Antibody recognition of a Myb-like domain

The target is a Myb-like domain-containing protein from Candidatus Woesearchaeota, and the sequence used may represent a single domain. Its site spans helices and neighboring loops, where a small hydrophobic patch lies among arginines and glutamates.

Target sequence: MKQRQELIRPWTSEEEDLLRKTYPTTSDEEIRRIFGRSIESIKGKVYRLRIRRDWRVIKEKLSRKTKERWARIKEGQKNTS

Starting antibody Fv: VH: EVQLVESGGGLVQPGGSLRLSCAASEFTFSDYFMSWVRQAPGKGLEWVSVIEVEGKTNYADSVKGRFTISRDSSKNTLYLQMNSLRAEDTAVYYCARSPFILADRYWGQGTLVTVSS VL: DIQMTQPPSPLFASVGDRVTITCRASQSVKDYLAWYQQKPGKAPKLLIYKPSSLQSGVPSRFSGSGSETEFTLTISSLQPDDFATYYCQQSNSEPWTFGQGTKVEIK

Binder residues carry HC for the heavy chain or LC for the light chain, and unprefixed residues belong to the target. Numbering is sequential along each chain. All structures and outcomes are computed, and none has been confirmed by experiment.

In the starting model, CDR-H3 covers the patch formed by L18, I34 and F35. CDR-H1 meets R9, CDR-H2 brings acidic groups to R32 and R33, and the light chain reaches E14 and E30. Each trial edits the best design so far, called the parent sequence, and is judged against it.

Trial 1 combines HC F33Y/LC N92K. HC F33, in CDR-H1, rests against R33 and G36, while LC N92, in CDR-L3, has no steady partner. Predicted affinity falls sharply. The tyrosine keeps only G36, the lysine finds no partner, and CDR-H2 loses contact with S38 and I39. The added hydroxyl may fit poorly here, although the edits are not separated.

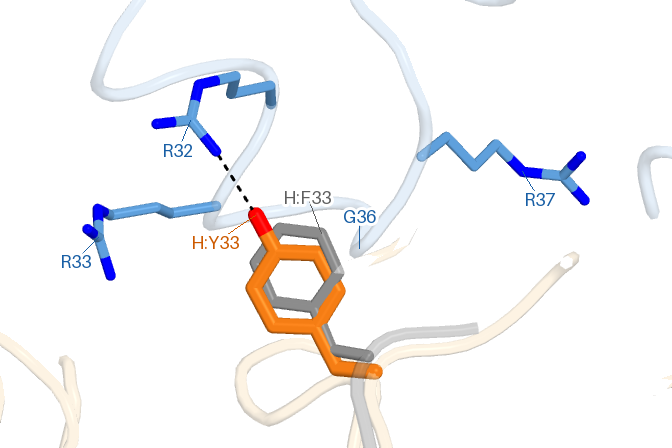
HC F33Y near R32, R33, G36 and R37, with the old side chain gray, the new one orange and target residues blue. In every panel, a dashed line is a polar contact in that particular model; the discussion ignores those that don't recur across predictions.

Trial 2 makes HC Y32N, replacing a CDR-H1 ring that lies against R9. Modelled binding is much weaker than that of the parent sequence. The variant cannot be placed reliably on the target. Asparagine probably offers too little surface to support the long arginine side chain.

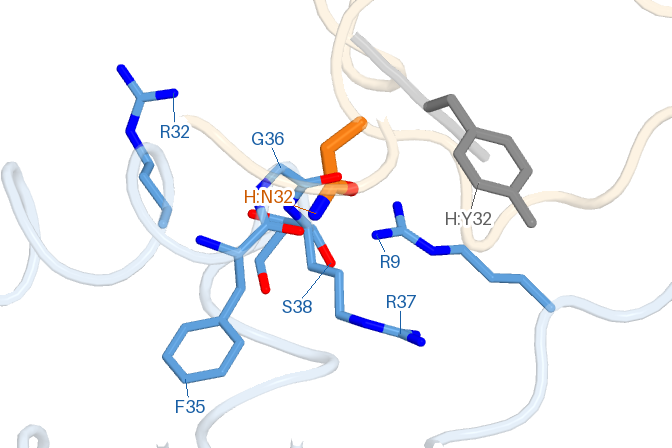
HC Y32N laid onto the parent pose, near R9, F35 and G36.

Trial 3 introduces HC D31L/HC E54R. HC D31 touches R9 and hydrogen-bonds to it through the binder backbone. HC E54, in CDR-H2, pairs with R32, touches S38 and bonds to the I39 backbone. Per the model, the edits greatly impair recognition. The binder adopts a different pose, with the leucine against R9 and P10 and the arginine only grazing G36. Positive charge beside R32 is a plausible cause, but the leucine may contribute.

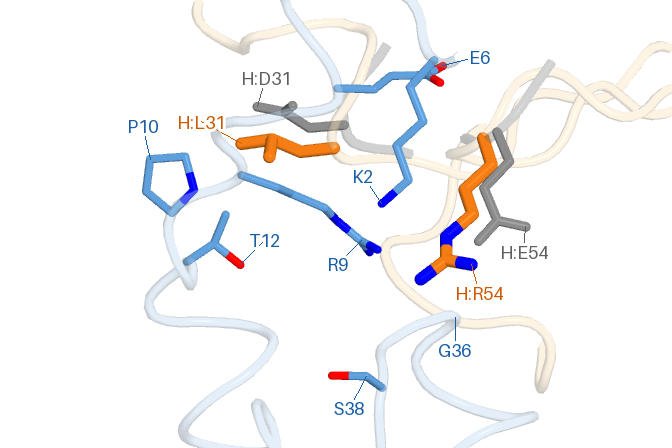
HC D31L/HC E54R near R9, P10, G36 and S38, with the parent laid onto the new pose.

Trial 4 tests LC Y32Q in CDR-L1, where the tyrosine hydrogen-bonds to E30 and leans on I34. Relative to the parent sequence, the edit is predicted to strongly disfavor complex formation. The glutamine holds no steady contact, the pose shifts, and heavy-chain contacts with F35, G36 and S38 disappear. The ring may help orient the whole Fv.

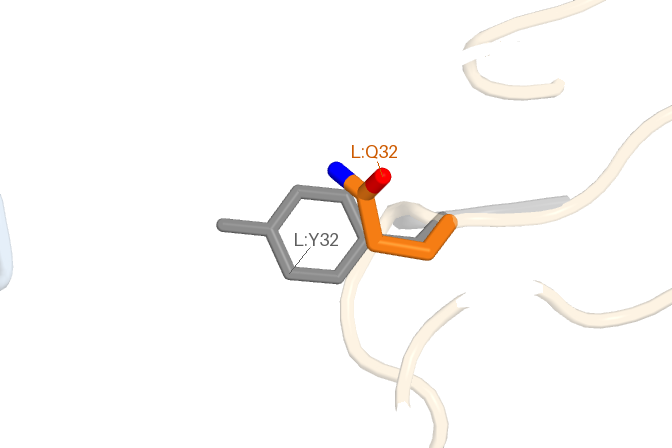
LC Y32Q, with the parent laid onto the new pose.

Trial 5 makes HC L102F, at a CDR-H3 leucine touching E15, L18 and F35. This variant is expected to be a weaker binder than the parent sequence. The new ring meets L18 and I34, and HC F100 gains E15 and F35, while HC P99 trades F35 and G36 for a backbone bond to R9. The extra bulk seems to rearrange the loop's packing unfavorably.

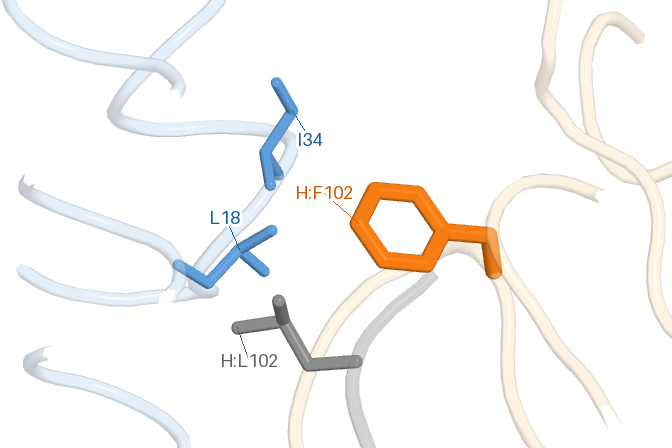
HC L102F beside L18 and I34, with the parent laid onto the new pose.

Trial 6 combines HC P99G/HC F100L/LC N92K. The CDR-H3 proline sits against F35 and G36, and the other two residues have no steady contacts. Predicted affinity rises, and all three edits enter the parent sequence. HC L100 now nestles against E14, L18, I34 and F35, while HC G99 and LC K92 only brush the target. HC I101 gains a backbone-to-backbone hydrogen bond with I34, HC L102 moves to R33, and LC E94 forms a salt bridge with R33. Glycine may free the loop to settle on the hydrophobic patch, though no single edit can be credited.

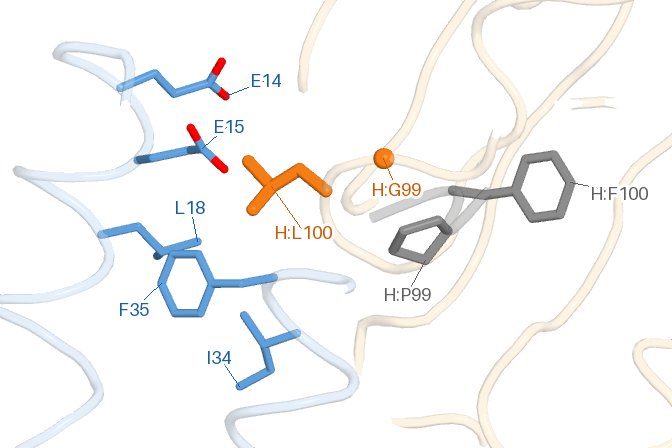
HC P99G/HC F100L near E14, E15, L18, I34 and F35, with the earlier binder laid onto the new pose.

Trial 7 makes HC F33D, replacing the ring that covers G36. Computed binding is far weaker than that of the parent sequence, and no dependable pose emerges. Glycine leaves the target backbone exposed, and a nonpolar ring probably covers it better than a small charged group.

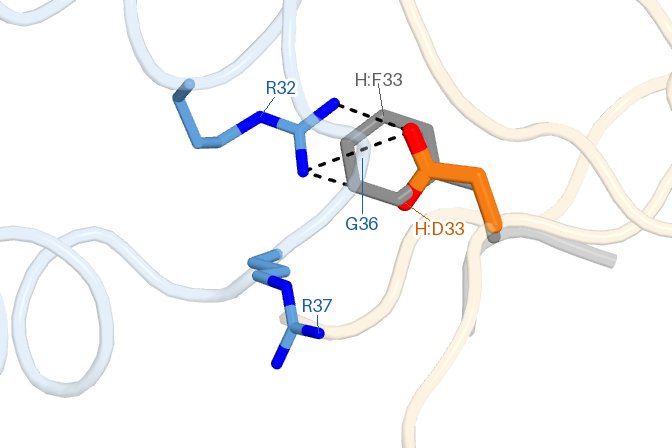
HC F33D near R32, G36 and R37.

Trial 8 introduces HC Y32S/HC L102R, whose original residues touch R9 and R33 respectively. Per the model, the pair impairs recognition. The serine scarcely reaches R9. The arginine bonds to the R33 backbone but brings like charges together, and the salt bridge from LC K30 to E30 is lost. Reduced packing, repulsion or both may outweigh the new bond.

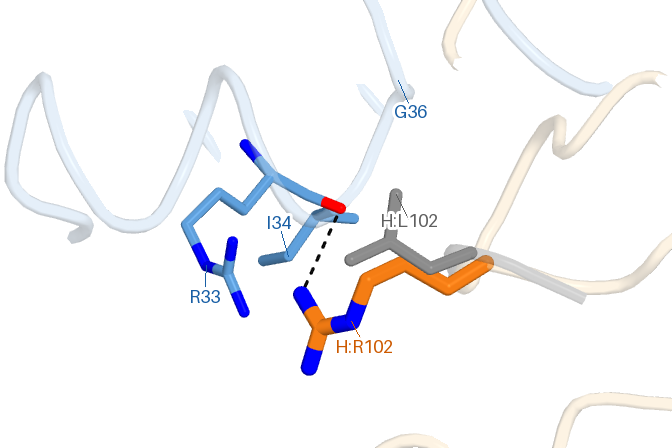
HC L102R near R33, I34 and G36.

Trial 9 pairs HC L102D/LC Y32F, at two positions that flank R33. Relative to the parent sequence, the edits are predicted to disfavor complex formation severely. No reliable pose is found, so contacts cannot explain the result. Aspartate might seem a natural partner for arginine, but it sacrifices nonpolar surface and is costly to bury.

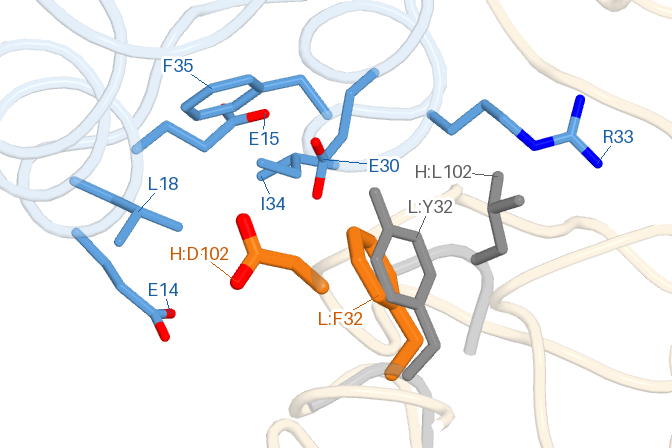
HC L102D/LC Y32F laid onto the parent pose, near L18, E30, R33 and I34.

Trial 10 makes LC S91W/LC E94K in CDR-L3. The serine lightly touches R33, and the glutamate pairs with its charge. The variant is expected to be a much weaker binder, and its placement is uncertain. The charge reversal probably repels R33, while tryptophan may crowd it.

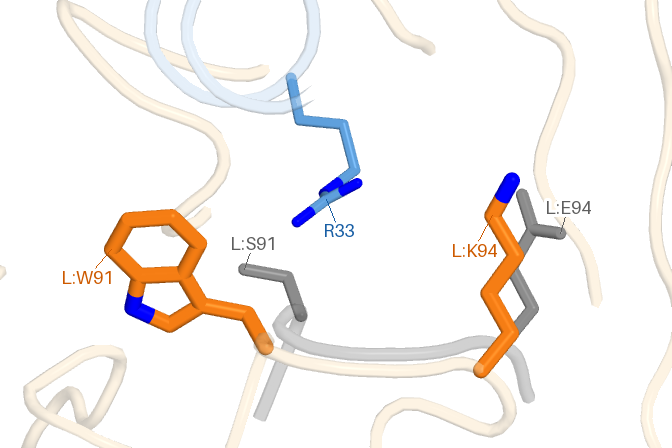
LC S91W/LC E94K beside R33.

Trial 11 combines HC L100R/LC Y49Q. The leucine contacts E14 and the hydrophobic patch, and the framework tyrosine touches and hydrogen-bonds to E14. Predicted affinity drops steeply, leaving no trustworthy pose. Burying a charge against L18 and F35 is a likely penalty, perhaps compounded by losing the tyrosine.

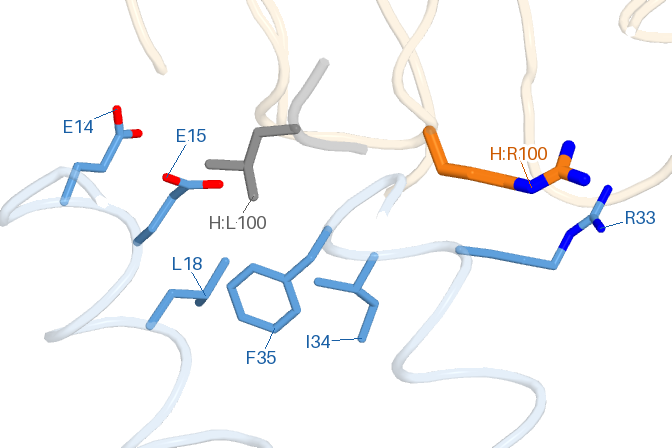
HC L100R laid onto the parent pose, near E14, L18, I34 and F35.

Trial 12 introduces HC D31E/HC Y32Q, changing both residues that hold R9. Modelled binding is much weaker than that of the parent sequence. The glutamine still lies against R9, but the glutamate has no steady contact, so the backbone hydrogen bond is gone. Keeping the negative charge seems insufficient to preserve the local fit.

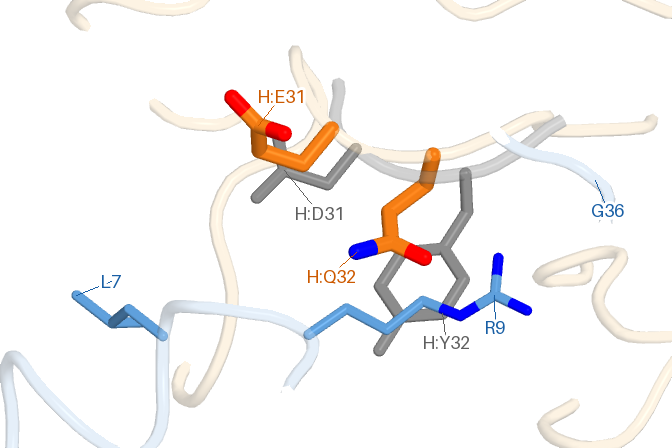
HC D31E/HC Y32Q near L7, R9 and G36.

Trial 13 tests LC Y32F alone, at the tyrosine now resting on R33. Per the model, it enhances recognition, and it joins the parent sequence. The phenylalanine contacts both R33 and I34, while HC V53 gains R37 and HC L100 releases I34. The hydroxyl, no longer bonded to E30, was probably a burden here. This also implicates HC L102D in the loss in trial 9.

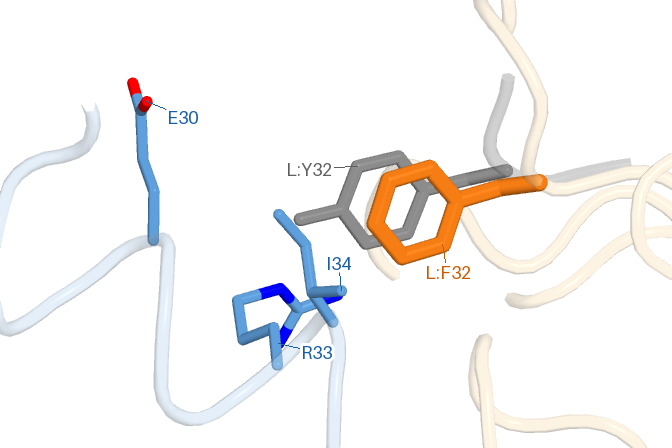
LC Y32F near E30, R33 and I34.

Trial 14 makes HC E54D, shortening the side chain that reaches R32, S38 and I39. Relative to the parent sequence, predicted complex formation is about unchanged, and the glutamate is retained. The aspartate makes no steady contact, so those interactions appear to add little overall, perhaps because HC E52 also pairs with R32. Their loss alone is therefore unlikely to explain trial 3.

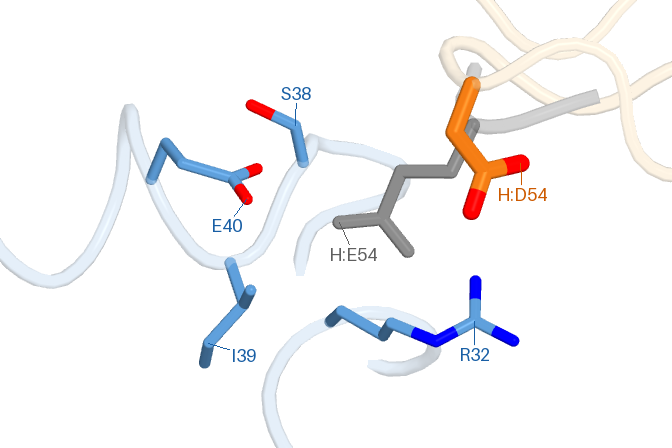
HC E54D near R32, S38, I39 and E40.

Trial 15 combines HC Y32R/HC E52D/LC S91R. The tyrosine supports R9, the glutamate pairs with R32, and the serine's backbone bonds to R33. This variant is expected to be a far weaker binder, with no well-defined pose. Both new arginines probably meet repulsion from target arginines, and the shorter acid may fail to reach R32.

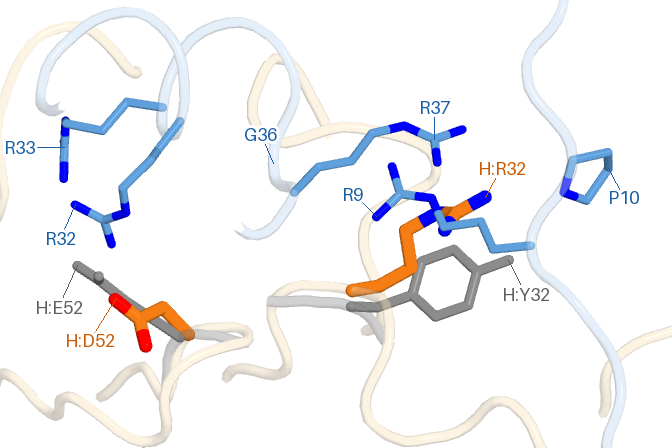
HC Y32R/HC E52D laid onto the parent pose, near R9, R32 and R33.

Trial 16 introduces HC I101F/LC E94D. The isoleucine touches I34 and shares a backbone hydrogen bond with it, while the glutamate pairs with R33. Predicted affinity goes up, and both edits are kept. The phenylalanine preserves the I34 interactions and extends to L18, and the aspartate maintains the salt bridge. Fuller coverage of the hydrophobic patch is a plausible reason, although neither edit is tested alone.

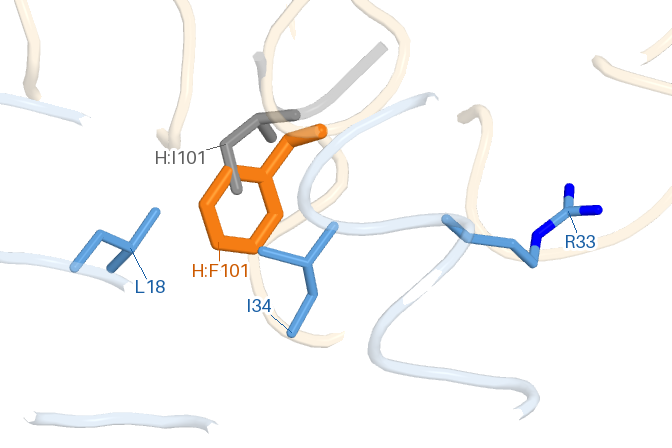
HC I101F near L18, R33 and I34.

The best design carries HC P99G/HC F100L/HC I101F/LC Y32F/LC N92K/LC E94D. It is predicted to bind far better than the starting antibody, with a confidently modelled interface.

Final sequence: VH: EVQLVESGGGLVQPGGSLRLSCAASEFTFSDYFMSWVRQAPGKGLEWVSVIEVEGKTNYADSVKGRFTISRDSSKNTLYLQMNSLRAEDTAVYYCARSGLFLADRYWGQGTLVTVSS VL: DIQMTQPPSPLFASVGDRVTITCRASQSVKDFLAWYQQKPGKAPKLLIYKPSSLQSGVPSRFSGSGSETEFTLTISSLQPDDFATYYCQQSKSDPWTFGQGTKVEIK

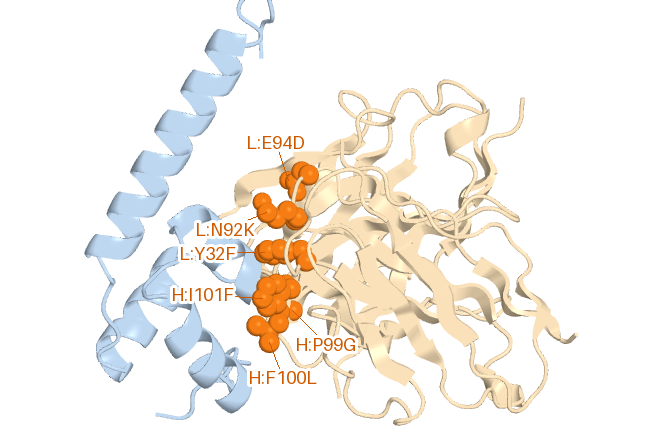
The final complex, with the target pale blue, the binder pale orange and side chains that differ from the start as orange spheres.

The predictions favor a nonpolar center over L18, I34 and F35, supplied by HC L100 and HC F101, with glycine at HC 99 and a backbone bond to I34. They favor enclosing R33 with the nonpolar HC L102 and LC F32, backbone bonds from LC S91 and LC K92, and an acid at LC 94. Around this center, HC D31 and the aromatic HC Y32 hold R9, HC F33 covers G36, and the acidic HC E52 pairs with R32. LC K30 and LC Y49 meet E30 and E14, and HC 54 accepts either acid.

The predictions argue against swapping the rings at HC 32, HC 33 or LC 32 for smaller polar groups. Less directly, because the evidence comes from combined edits, they also discourage charge at HC 100 or HC 102 and new positive side chains pointing at R9, R32 or R33.